# Design review: a nanobody against a bacterial pyrophosphokinase

## The starting design and how it sits

The target is 2-amino-4-hydroxy-6-hydroxymethyldihydropteridine pyrophosphokinase from a Saprospirales bacterium, possibly a single domain of it. This enzyme family works in folate biosynthesis. The binder is a nanobody, and both chains are numbered sequentially from their first residue.

Target sequence: MAIAHIHIGTNQGDLANNLRTAIDKLRSKGNILDKSHIYETEAWGKVDQPNYYNMAVTYETKLDPYALLQLVNEIEDELGRVRKEKWGERIIDLDVITYDDKVISDEKLTIPHKHMAERNFVLVPMIEIAGEWIHPVKDKTIDELYIECLDTCDVILIDKTI

Starting binder sequence: QVQLVESGGGLVQAGDSLRLSCAASGRAFLYTAMGWFRQALGKEREFVAVISYSEKITYYTDSVKGRFTISRDNAKNTVYLQMNSLKPEDTAVYYCARVFGLLLLLRTGEVLADYWGQGTQVTVSS

In silico complex, binder last:
Amino acid sequence: MAIAHIHIGTNQGDLANNLRTAIDKLRSKGNILDKSHIYETEAWGKVDQPNYYNMAVTYETKLDPYALLQLVNEIEDELGRVRKEKWGERIIDLDVITYDDKVISDEKLTIPHKHMAERNFVLVPMIEIAGEWIHPVKDKTIDELYIECLDTCDVILIDKTI
Amino acid sequence: QVQLVESGGGLVQAGDSLRLSCAASGRAFLYTAMGWFRQALGKEREFVAVISYSEKITYYTDSVKGRFTISRDNAKNTVYLQMNSLKPEDTAVYYCARVFGLLLLLRTGEVLADYWGQGTQVTVSS
Repeated sequence: MAIAHIHIGTNQGDLANNLRTAIDKLRSKGNILDKSHIYETEAWGKVDQPNYYNMAVTYETKLDPYALLQLVNEIEDELGRVRKEKWGERIIDLDVITYDDKVISDEKLTIPHKHMAERNFVLVPMIEIAGEWIHPVKDKTIDELYIECLDTCDVILIDKTI
Repeated sequence: QVQLVESGGGLVQAGDSLRLSCAASGRAFLYTAMGWFRQALGKEREFVAVISYSEKITYYTDSVKGRFTISRDNAKNTVYLQMNSLKPEDTAVYYCARVFGLLLLLRTGEVLADYWGQGTQVTVSS
């Protein structure tokens, strides 16, 4: 059994229900050991984009890193896209952030996640469930990465439970 | 559901020692800090002590420094508070909780905690 951390984000449709559905699909293939609260962030770019809901989970799995990547991609595909176009907005985004203390860097997969240390919407939920996890390349805890992070994105706790 | 269960409280005399335990029911709190808090009758809950997951960082409220020691056994999913030289003003219900954002706590004093246990009463008589 391995311990992975997965970020889940959504800004299309019924945001809380999208998170709940993604968690249920993950639970069918492994164990959710912990879940963060939901955090709201503004979307960058176009003026009229809706805010994101973000959360992180601690996921216990027998899947290896590549099989886990395949699972999260399958969950994204099952929930689909707005307008069902190839480049349309996804209803849900799932990212594998960590997989035990492994370091993987190839064309298919980068673990720990390539951009985790630069994104408040990843770091803040991760602080809640794994703040003292040590990044095996940067040799810093999630707490330390957050303190050093230059991202100015506001991450606002939402009083909802899923 | 995750539950934290405190034990080890009781009635003691000033100057005595007690050891509190906090056990997590059915799982470990991986990669997170754990803390002790207390609430005296008619007062708000206050921070007492925190320990990092690595056990290398501890922090205490001023009134207990040098008298109380927080420790943890990650293999047993248990956190302890050794309370020495107890005073009547230490009388309170003691709670354990998961503490997140440990470095923010150390920088700002802000405490973020959840998964509160039921508490254990400590009463220190003169």

The structures here are computed, and the binding effects, however plausible, are predictions only.

In the starting model, all three binder loops touch the target. In CDR1, Arg27 pairs with the target's Asp34, while Tyr31 lies against His5, Ala130 and Trp133 and shares backbone hydrogen bonds with Gly131 and Glu132. In CDR2, Tyr53 rests on Glu132. The long CDR3 reaches the target's helices: Arg98 forms salt bridges with Asp34 and Glu128, Phe100 covers Ile127, and Leu103 lies over Asp143, Glu144 and Ile147. This design is the first baseline.

## Leu103Phe with Leu105Phe

In the event of Leu103Phe and Leu105Phe, both in CDR3, affinity for the target will probably stay about where it is. Phe103 keeps its contact with the target's Asp143 and Ile147 but gives up Glu144. Residue 105 has no steady target contact before or after. Elsewhere, binder Arg27 trades its salt bridge with Asp34 for one with Glu60. A likely reason for the small effect is that one hydrophobic side chain replaces another at each position. The baseline stays as it was.

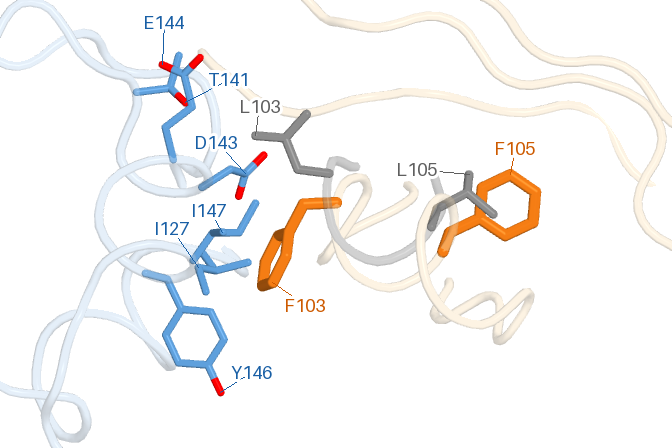
Leu103Phe and Leu105Phe near target residues Asp143, Glu144, Tyr146 and Ile147, with the old side chains gray, the new ones orange and the target's residues blue. In every panel, a dashed line is a polar contact in that particular model; a bond that most other predictions lack is treated as absent in the text.

## Leu103Met

Leu103Met, a single CDR3 mutation, is predicted to be roughly neutral for binding. Like Phe103 in the previous variant, Met103 still covers the target's Asp143 and Ile147 but not Glu144. Arg27 also loses its salt bridge with Asp34. Methionine is flexible and hydrophobic, close to leucine in size, which probably lets it fill much the same space. The baseline does not change.

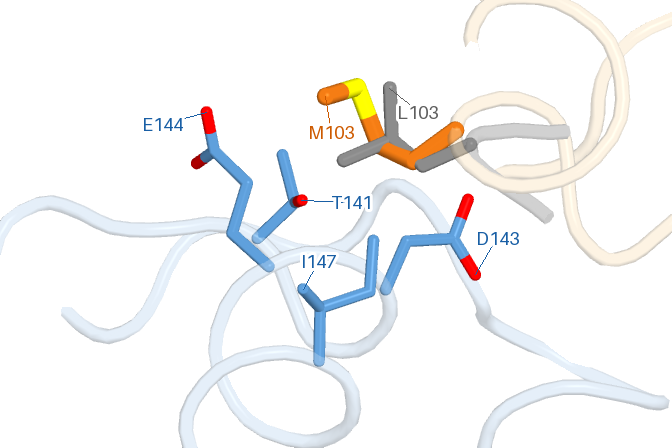
Leu103Met beside target residues Asp143, Glu144 and Ile147.

## Leu30Met

A change is made to the binder in CDR1: Leu30Met. The predicted outcome for binding is no clear change. Leu30 rests on the target's Ile3; Met30 leaves it and only grazes Ile129 and Ala130. Arg27 again moves from Asp34 to Glu60. Since the contact with Ile3 can go at no evident cost, it probably contributes little. The baseline is kept.

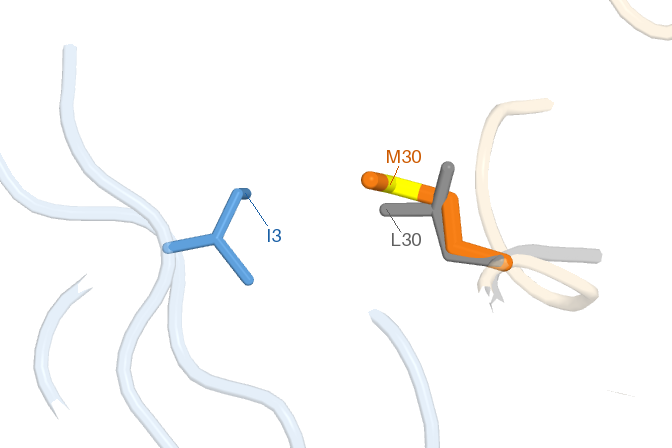
Leu30Met at the edge of the interface, near target residue Ile3.

## Ser54Asp

Following Ser54Asp in CDR2, the modelled binder–target complex shows improved binding, by a plain margin. The contacts do not explain why. Ser54 only brushes the target's Glu132, and Asp54 places a second negative charge near it, which should be mildly unfavorable by itself. Arg27 now pairs with Glu60 instead of Asp34, but the Leu30Met variant makes the same switch without a gain. Ser54Asp is carried forward into the new baseline.

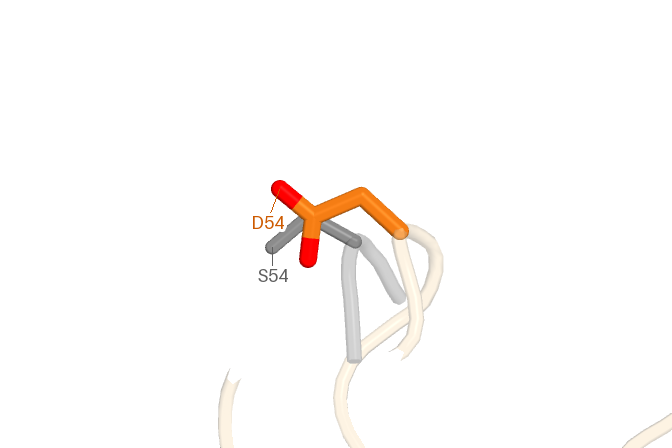
Ser54Asp in CDR2, where no target residue is close enough to be drawn.

## Ser52Gly with Leu103Ile

Given Ser52Gly in CDR2 and Leu103Ile in CDR3, the variant is expected to fall short of the baseline in binding the target. Residue 52 grazes Glu132 either way. Ile103 keeps Asp143 and Ile147 and loses Glu144, just as Phe103 and Met103 do without a similar penalty, so that loss is not a sufficient explanation. Leu102 even gains a backbone hydrogen bond to Asp143. The contacts leave the decline unexplained, and the two mutations cannot be separated. The baseline stands.

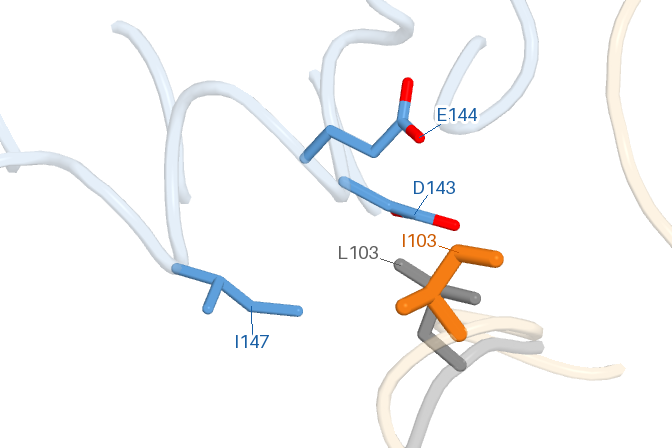
Leu103Ile beside target residues Asp143, Glu144 and Ile147.

## Tyr31Ile

Tyr31Ile, a single CDR1 mutation, is predicted to render the binder much less potent at binding the target. In the baseline, Tyr31 lies against the target's His5, Ala130 and Trp133, and its backbone bonds with Gly131 and Glu132. With Ile31 the model finds no placement worth trusting, so no new contacts can be read. Isoleucine is hydrophobic but has no aromatic ring, and losing that ring beside His5 and Trp133 is a likely cause. The baseline keeps Tyr31.

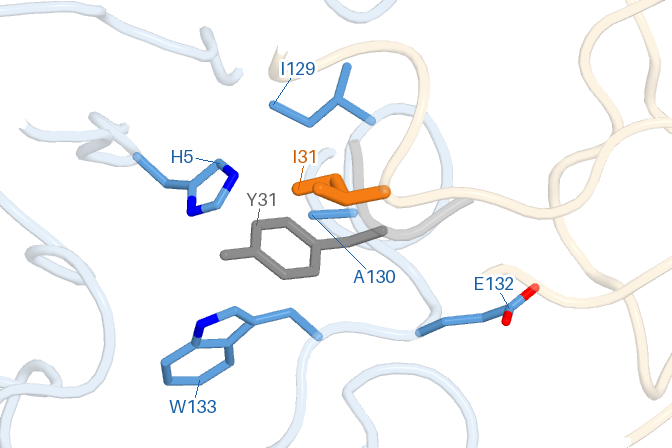
Tyr31Ile laid onto the earlier design's pose, near target residues His5, Ala130, Glu132 and Trp133.

## Ala28Gln with Tyr31Ile

In the event of Ala28Gln and Tyr31Ile, both in CDR1, affinity for the target will probably decrease by a large amount. Ala28 makes only a glancing contact with the target's Leu33, while Tyr31 holds the contacts described above. The variant's placement is again unreliable. Tyr31Ile alone is predicted to cost about as much in kind, so the missing aromatic ring may suffice as a reason; what Gln28 adds is unclear. The baseline is unchanged.

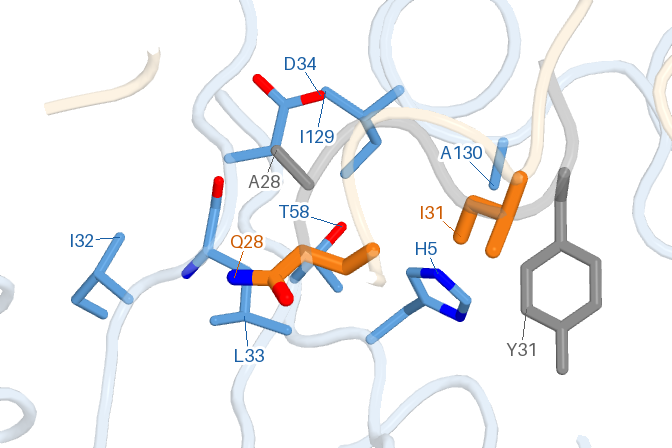
Ala28Gln and Tyr31Ile laid onto the earlier design's pose, near target residues His5, Leu33, Asp34 and Ala130.

## Arg98Pro with Gly101Ala

Arg98Pro and Gly101Ala, both in CDR3, are together predicted to be strongly unfavorable for binding. Arg98 forms a salt bridge with the target's Asp34, and its side chain hydrogen-bonds to the backbone of Glu128. Gly101 merely skims Ile127 and Asp143. The variant has no dependable pose. Proline carries no charge to answer Asp34, which probably matters, though Gly101Ala may share the blame. The baseline retains both original residues.

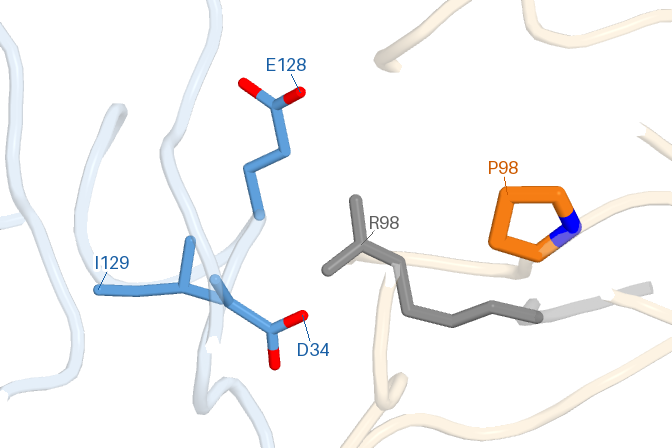
Arg98Pro near target residues Asp34, Glu128 and Ile129.

## Leu102Val with Asp114Phe

A change is made to the binder in CDR3: Leu102Val and Asp114Phe. The predicted outcome for binding is a plain improvement. Asp114 sits close to the target's Glu128, negative beside negative; Phe114 instead packs against His37, Glu128 and Leu157. Val102 gains a backbone hydrogen bond to Asp143, and Phe100 now touches Ile127, while Tyr115 loses its hydrogen bond to Asp34. Swapping a repelled charge for a hydrophobic ring is a plausible reason, but the share of each mutation is unknown. Both are carried forward.

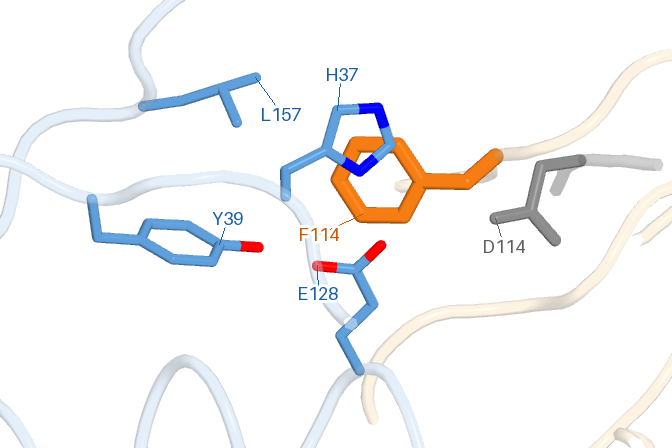
Asp114Phe near target residues His37, Tyr39, Glu128 and Leu157.

## Arg27His with Ala33Arg

Following Arg27His and Ala33Arg, both in CDR1, the modelled complex shows severely impaired binding. His27 settles on the target's Leu33, where Arg27 has no steady contact in this baseline. Arg33 gains salt bridges with Glu132 and Asp143, yet Val102 loses its backbone hydrogen bond to Asp143. New salt bridges evidently do not guarantee a better prediction; perhaps the much larger side chain at position 33 disturbs the fit around it. The pair is not separated, and the baseline stays.

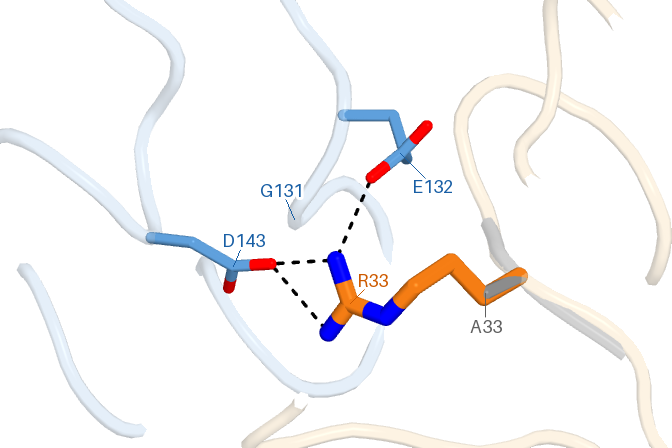
Ala33Arg near target residues Gly131, Glu132 and Asp143.

## Phe100Arg with Leu104Arg

Given Phe100Arg and Leu104Arg in CDR3, the variant is expected to fall far short of the baseline in binding the target. Phe100 packs on Ile127 and Glu128, and Leu104 on Tyr146 and Ile147. Arg100 keeps only Ile127; Arg104 leaves its partners for a backbone hydrogen bond to Asp143, and Leu103 loses its packing there. Charged side chains are probably poor replacements for hydrophobic ones against these isoleucines. Neither mutation is isolated, and neither is kept.

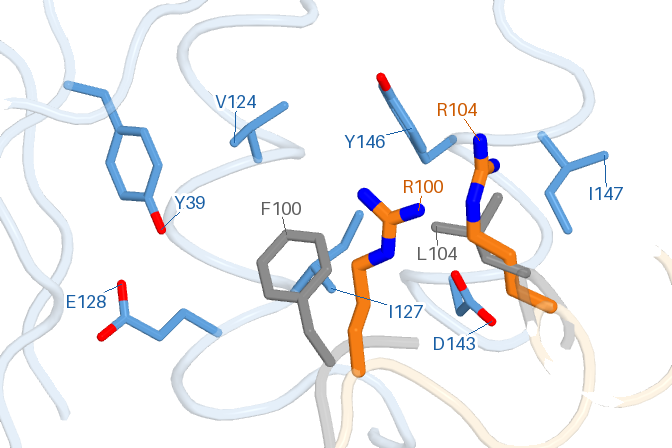
Phe100Arg and Leu104Arg near target residues Ile127, Glu128, Asp143, Tyr146 and Ile147.

## Thr32Ala with Phe100Leu

Thr32Ala in CDR1 and Phe100Leu in CDR3 are predicted to render the binder less potent at binding the target. Thr32 leaves the target's Ile129, and Ala32 only grazes Glu132. Leu100 holds Ile127 but drops Glu128. Ala33 gains packing on Glu132, while Val102 loses its backbone hydrogen bond to Asp143 and Leu103 its packing there. Both new side chains are smaller, so reduced coverage may explain the decline. The baseline keeps Thr32 and Phe100.

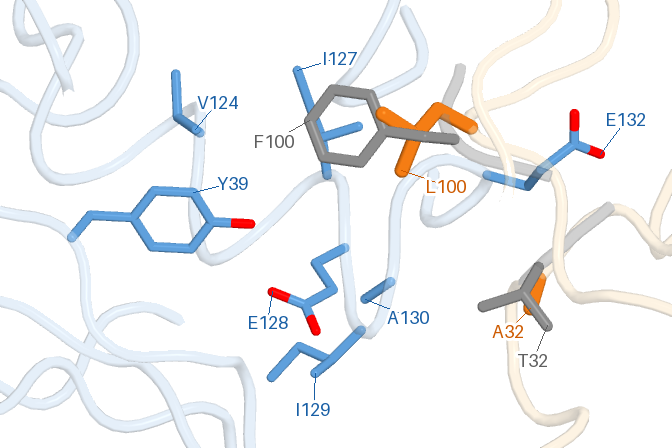
Thr32Ala and Phe100Leu near target residues Ile127, Glu128, Ile129 and Glu132.

## Ala28Gly with Tyr53Trp

In the event of Ala28Gly in CDR1 and Tyr53Trp in CDR2, affinity for the target will probably increase by a large amount. Trp53 repeats what Tyr53 does: it packs on Glu132 and hydrogen-bonds to it through its own backbone. Gly28 only skims Leu33 and Asp34. Nearby, Phe29 gains a backbone hydrogen bond to Asp34, and Arg98 gains packing on Ile129. Tryptophan's larger aromatic surface may help, but the contacts account for the size of the gain only in part, and the pair is not separated. Both mutations join the baseline.

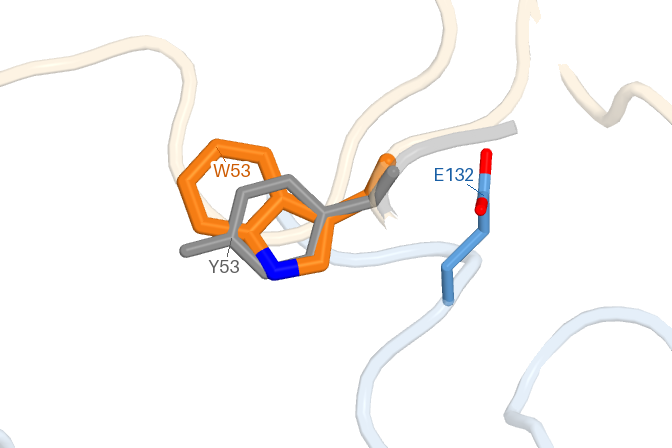
Tyr53Trp beside target residue Glu132.

## Arg98Trp with Tyr115Ser

Arg98Trp and Tyr115Ser, both in CDR3, are together predicted to be strongly unfavorable for binding. In the baseline, Arg98 has salt bridges with the target's Asp34 and Glu128. Tyr115 packs on His37 and hydrogen-bonds to Glu128 and, through its side chain, to the backbone of Lys35. The variant yields no pose firm enough to interpret. Tryptophan brings size but not the positive charge these acidic partners favor, a likely part of the loss; Ser115 may add to it. The baseline stands.

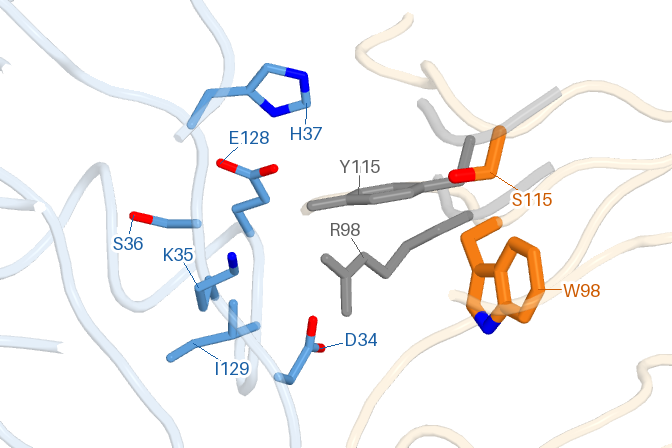
Arg98Trp and Tyr115Ser near target residues Asp34, Lys35, His37 and Glu128.

## Val102Tyr with Phe114Ser

A change is made to the binder in CDR3: Val102Tyr and Phe114Ser. The predicted outcome for binding is a steep decline. Tyr102 still packs on the target's Glu132 but loses the backbone hydrogen bond to Asp143. Ser114 barely reaches His37 and Glu128 and no longer touches Leu157. Further losses appear at Phe100, Leu103 and Arg107. Serine is too small and polar to replace phenylalanine's hydrophobic cover, which probably contributes, though Tyr102 may too. The baseline keeps Val102 and Phe114.

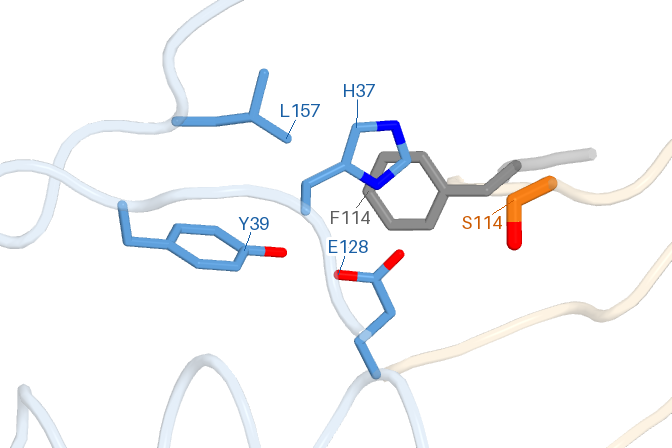
Phe114Ser near target residues His37, Tyr39, Glu128 and Leu157.

## Arg27Lys

Following Arg27Lys in CDR1, the modelled complex shows impaired binding, by a plain margin. Lys27 keeps the positive charge, the packing on the target's Leu33 and the salt bridge with Glu60. The only listed loss is remote: Val102 no longer packs on Glu132. The contacts therefore do not really explain the decline, though they show that preserving charge is not enough here. Arg27 stays in the baseline.

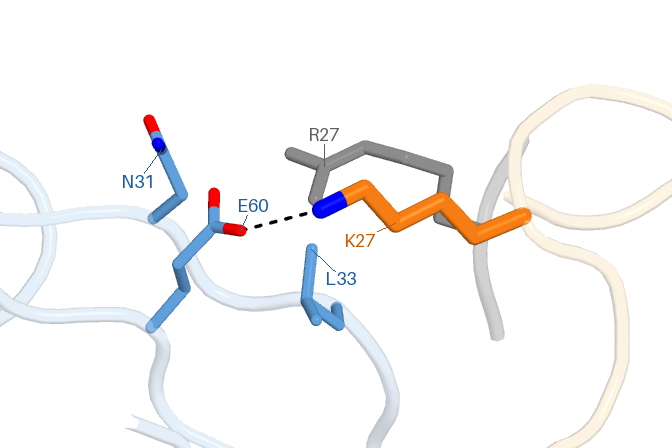
Arg27Lys near target residues Asn31, Leu33 and Glu60.

## Arg98Trp with Tyr115Met

Given Arg98Trp and Tyr115Met in CDR3, the variant is expected to fall far short of the baseline in binding the target. The contacts at stake are those of the earlier Arg98Trp variant: salt bridges to Asp34 and Glu128, and Tyr115's bonds to Lys35 and Glu128. Once more, the variant's pose is too uncertain to read. Met115 offers hydrophobic bulk but no hydroxyl group, and Trp98 no positive charge; either lack could matter. The baseline is retained.

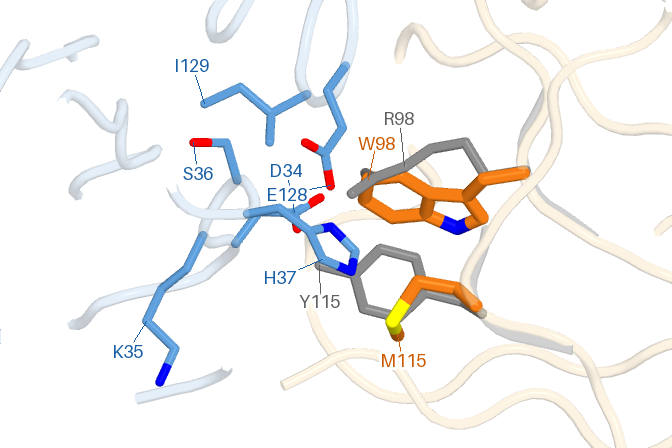
Arg98Trp and Tyr115Met laid onto the earlier design's pose, near target residues Asp34, Lys35, His37 and Glu128.

## The final design

The best design overall is the last baseline, which combines Ala28Gly, Tyr53Trp, Ser54Asp, Leu102Val and Asp114Phe. It is predicted to bind far better than the starting design, and its modelled interface is confident.

Final binder sequence: QVQLVESGGGLVQAGDSLRLSCAASGRGFLYTAMGWFRQALGKEREFVAVISWDEKITYYTDSVKGRFTISRDNAKNTVYLQMNSLKPEDTAVYYCARVFGVLLLLRTGEVLAFYWGQGTQVTVSS

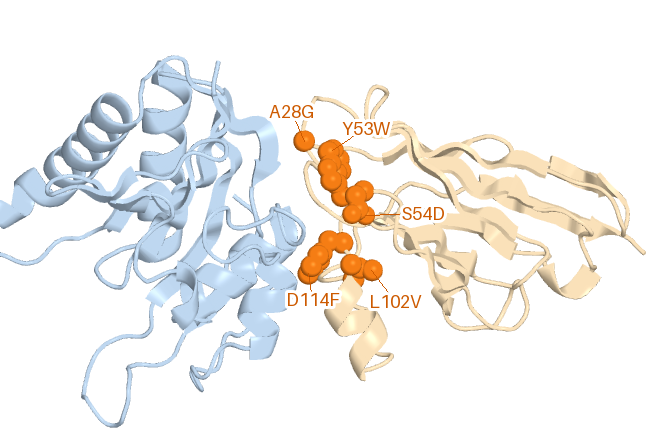
The whole final complex, with the target pale blue, the binder pale orange and the side chains that differ from the start shown as orange spheres.

## What this target wants from a binder

The predictions favor an aromatic residue at binder position 31, against the target's His5, Ala130 and Trp133. This is the clearest lesson, because Tyr31Ile fails by itself. They also favor arginine at 27: lysine alone is worse despite its matching charge, and histidine fares badly alongside Ala33Arg.

Arginine at 98 appears to suit the acidic pair Asp34 and Glu128. Proline and tryptophan both coincide with large predicted losses, though always beside a second mutation. Tyr115, which bonds to Lys35 and Glu128, looks worth keeping, with the caveat that it is only ever changed together with Arg98.

Along the target's helices, hydrophobic side chains are favored. Phenylalanine at 100 covers Val124 and Ile127, and leucine at 104 covers Tyr146 and Ile147; arginine at both is expected to be costly. Phenylalanine at 114 looks better than aspartate or serine, near His37 and Leu157. Position 103 accepts leucine or methionine, and apparently phenylalanine, while isoleucine is doubtful. Position 30 seems forgiving.

Around Glu132, tryptophan at 53 arrives with the largest gain, shared with glycine at 28. Aspartate at 54 helps by itself in the predictions, for reasons the contacts do not show. Small residues at 33 and valine at 102 look safer than the bulkier arginine and tyrosine, though neither swap is tested alone.

The things to avoid are losing the ring at 31, removing the positive charge at 98, placing charge where CDR3 meets the isoleucines, and trusting a new salt bridge to make up for a disturbed fit.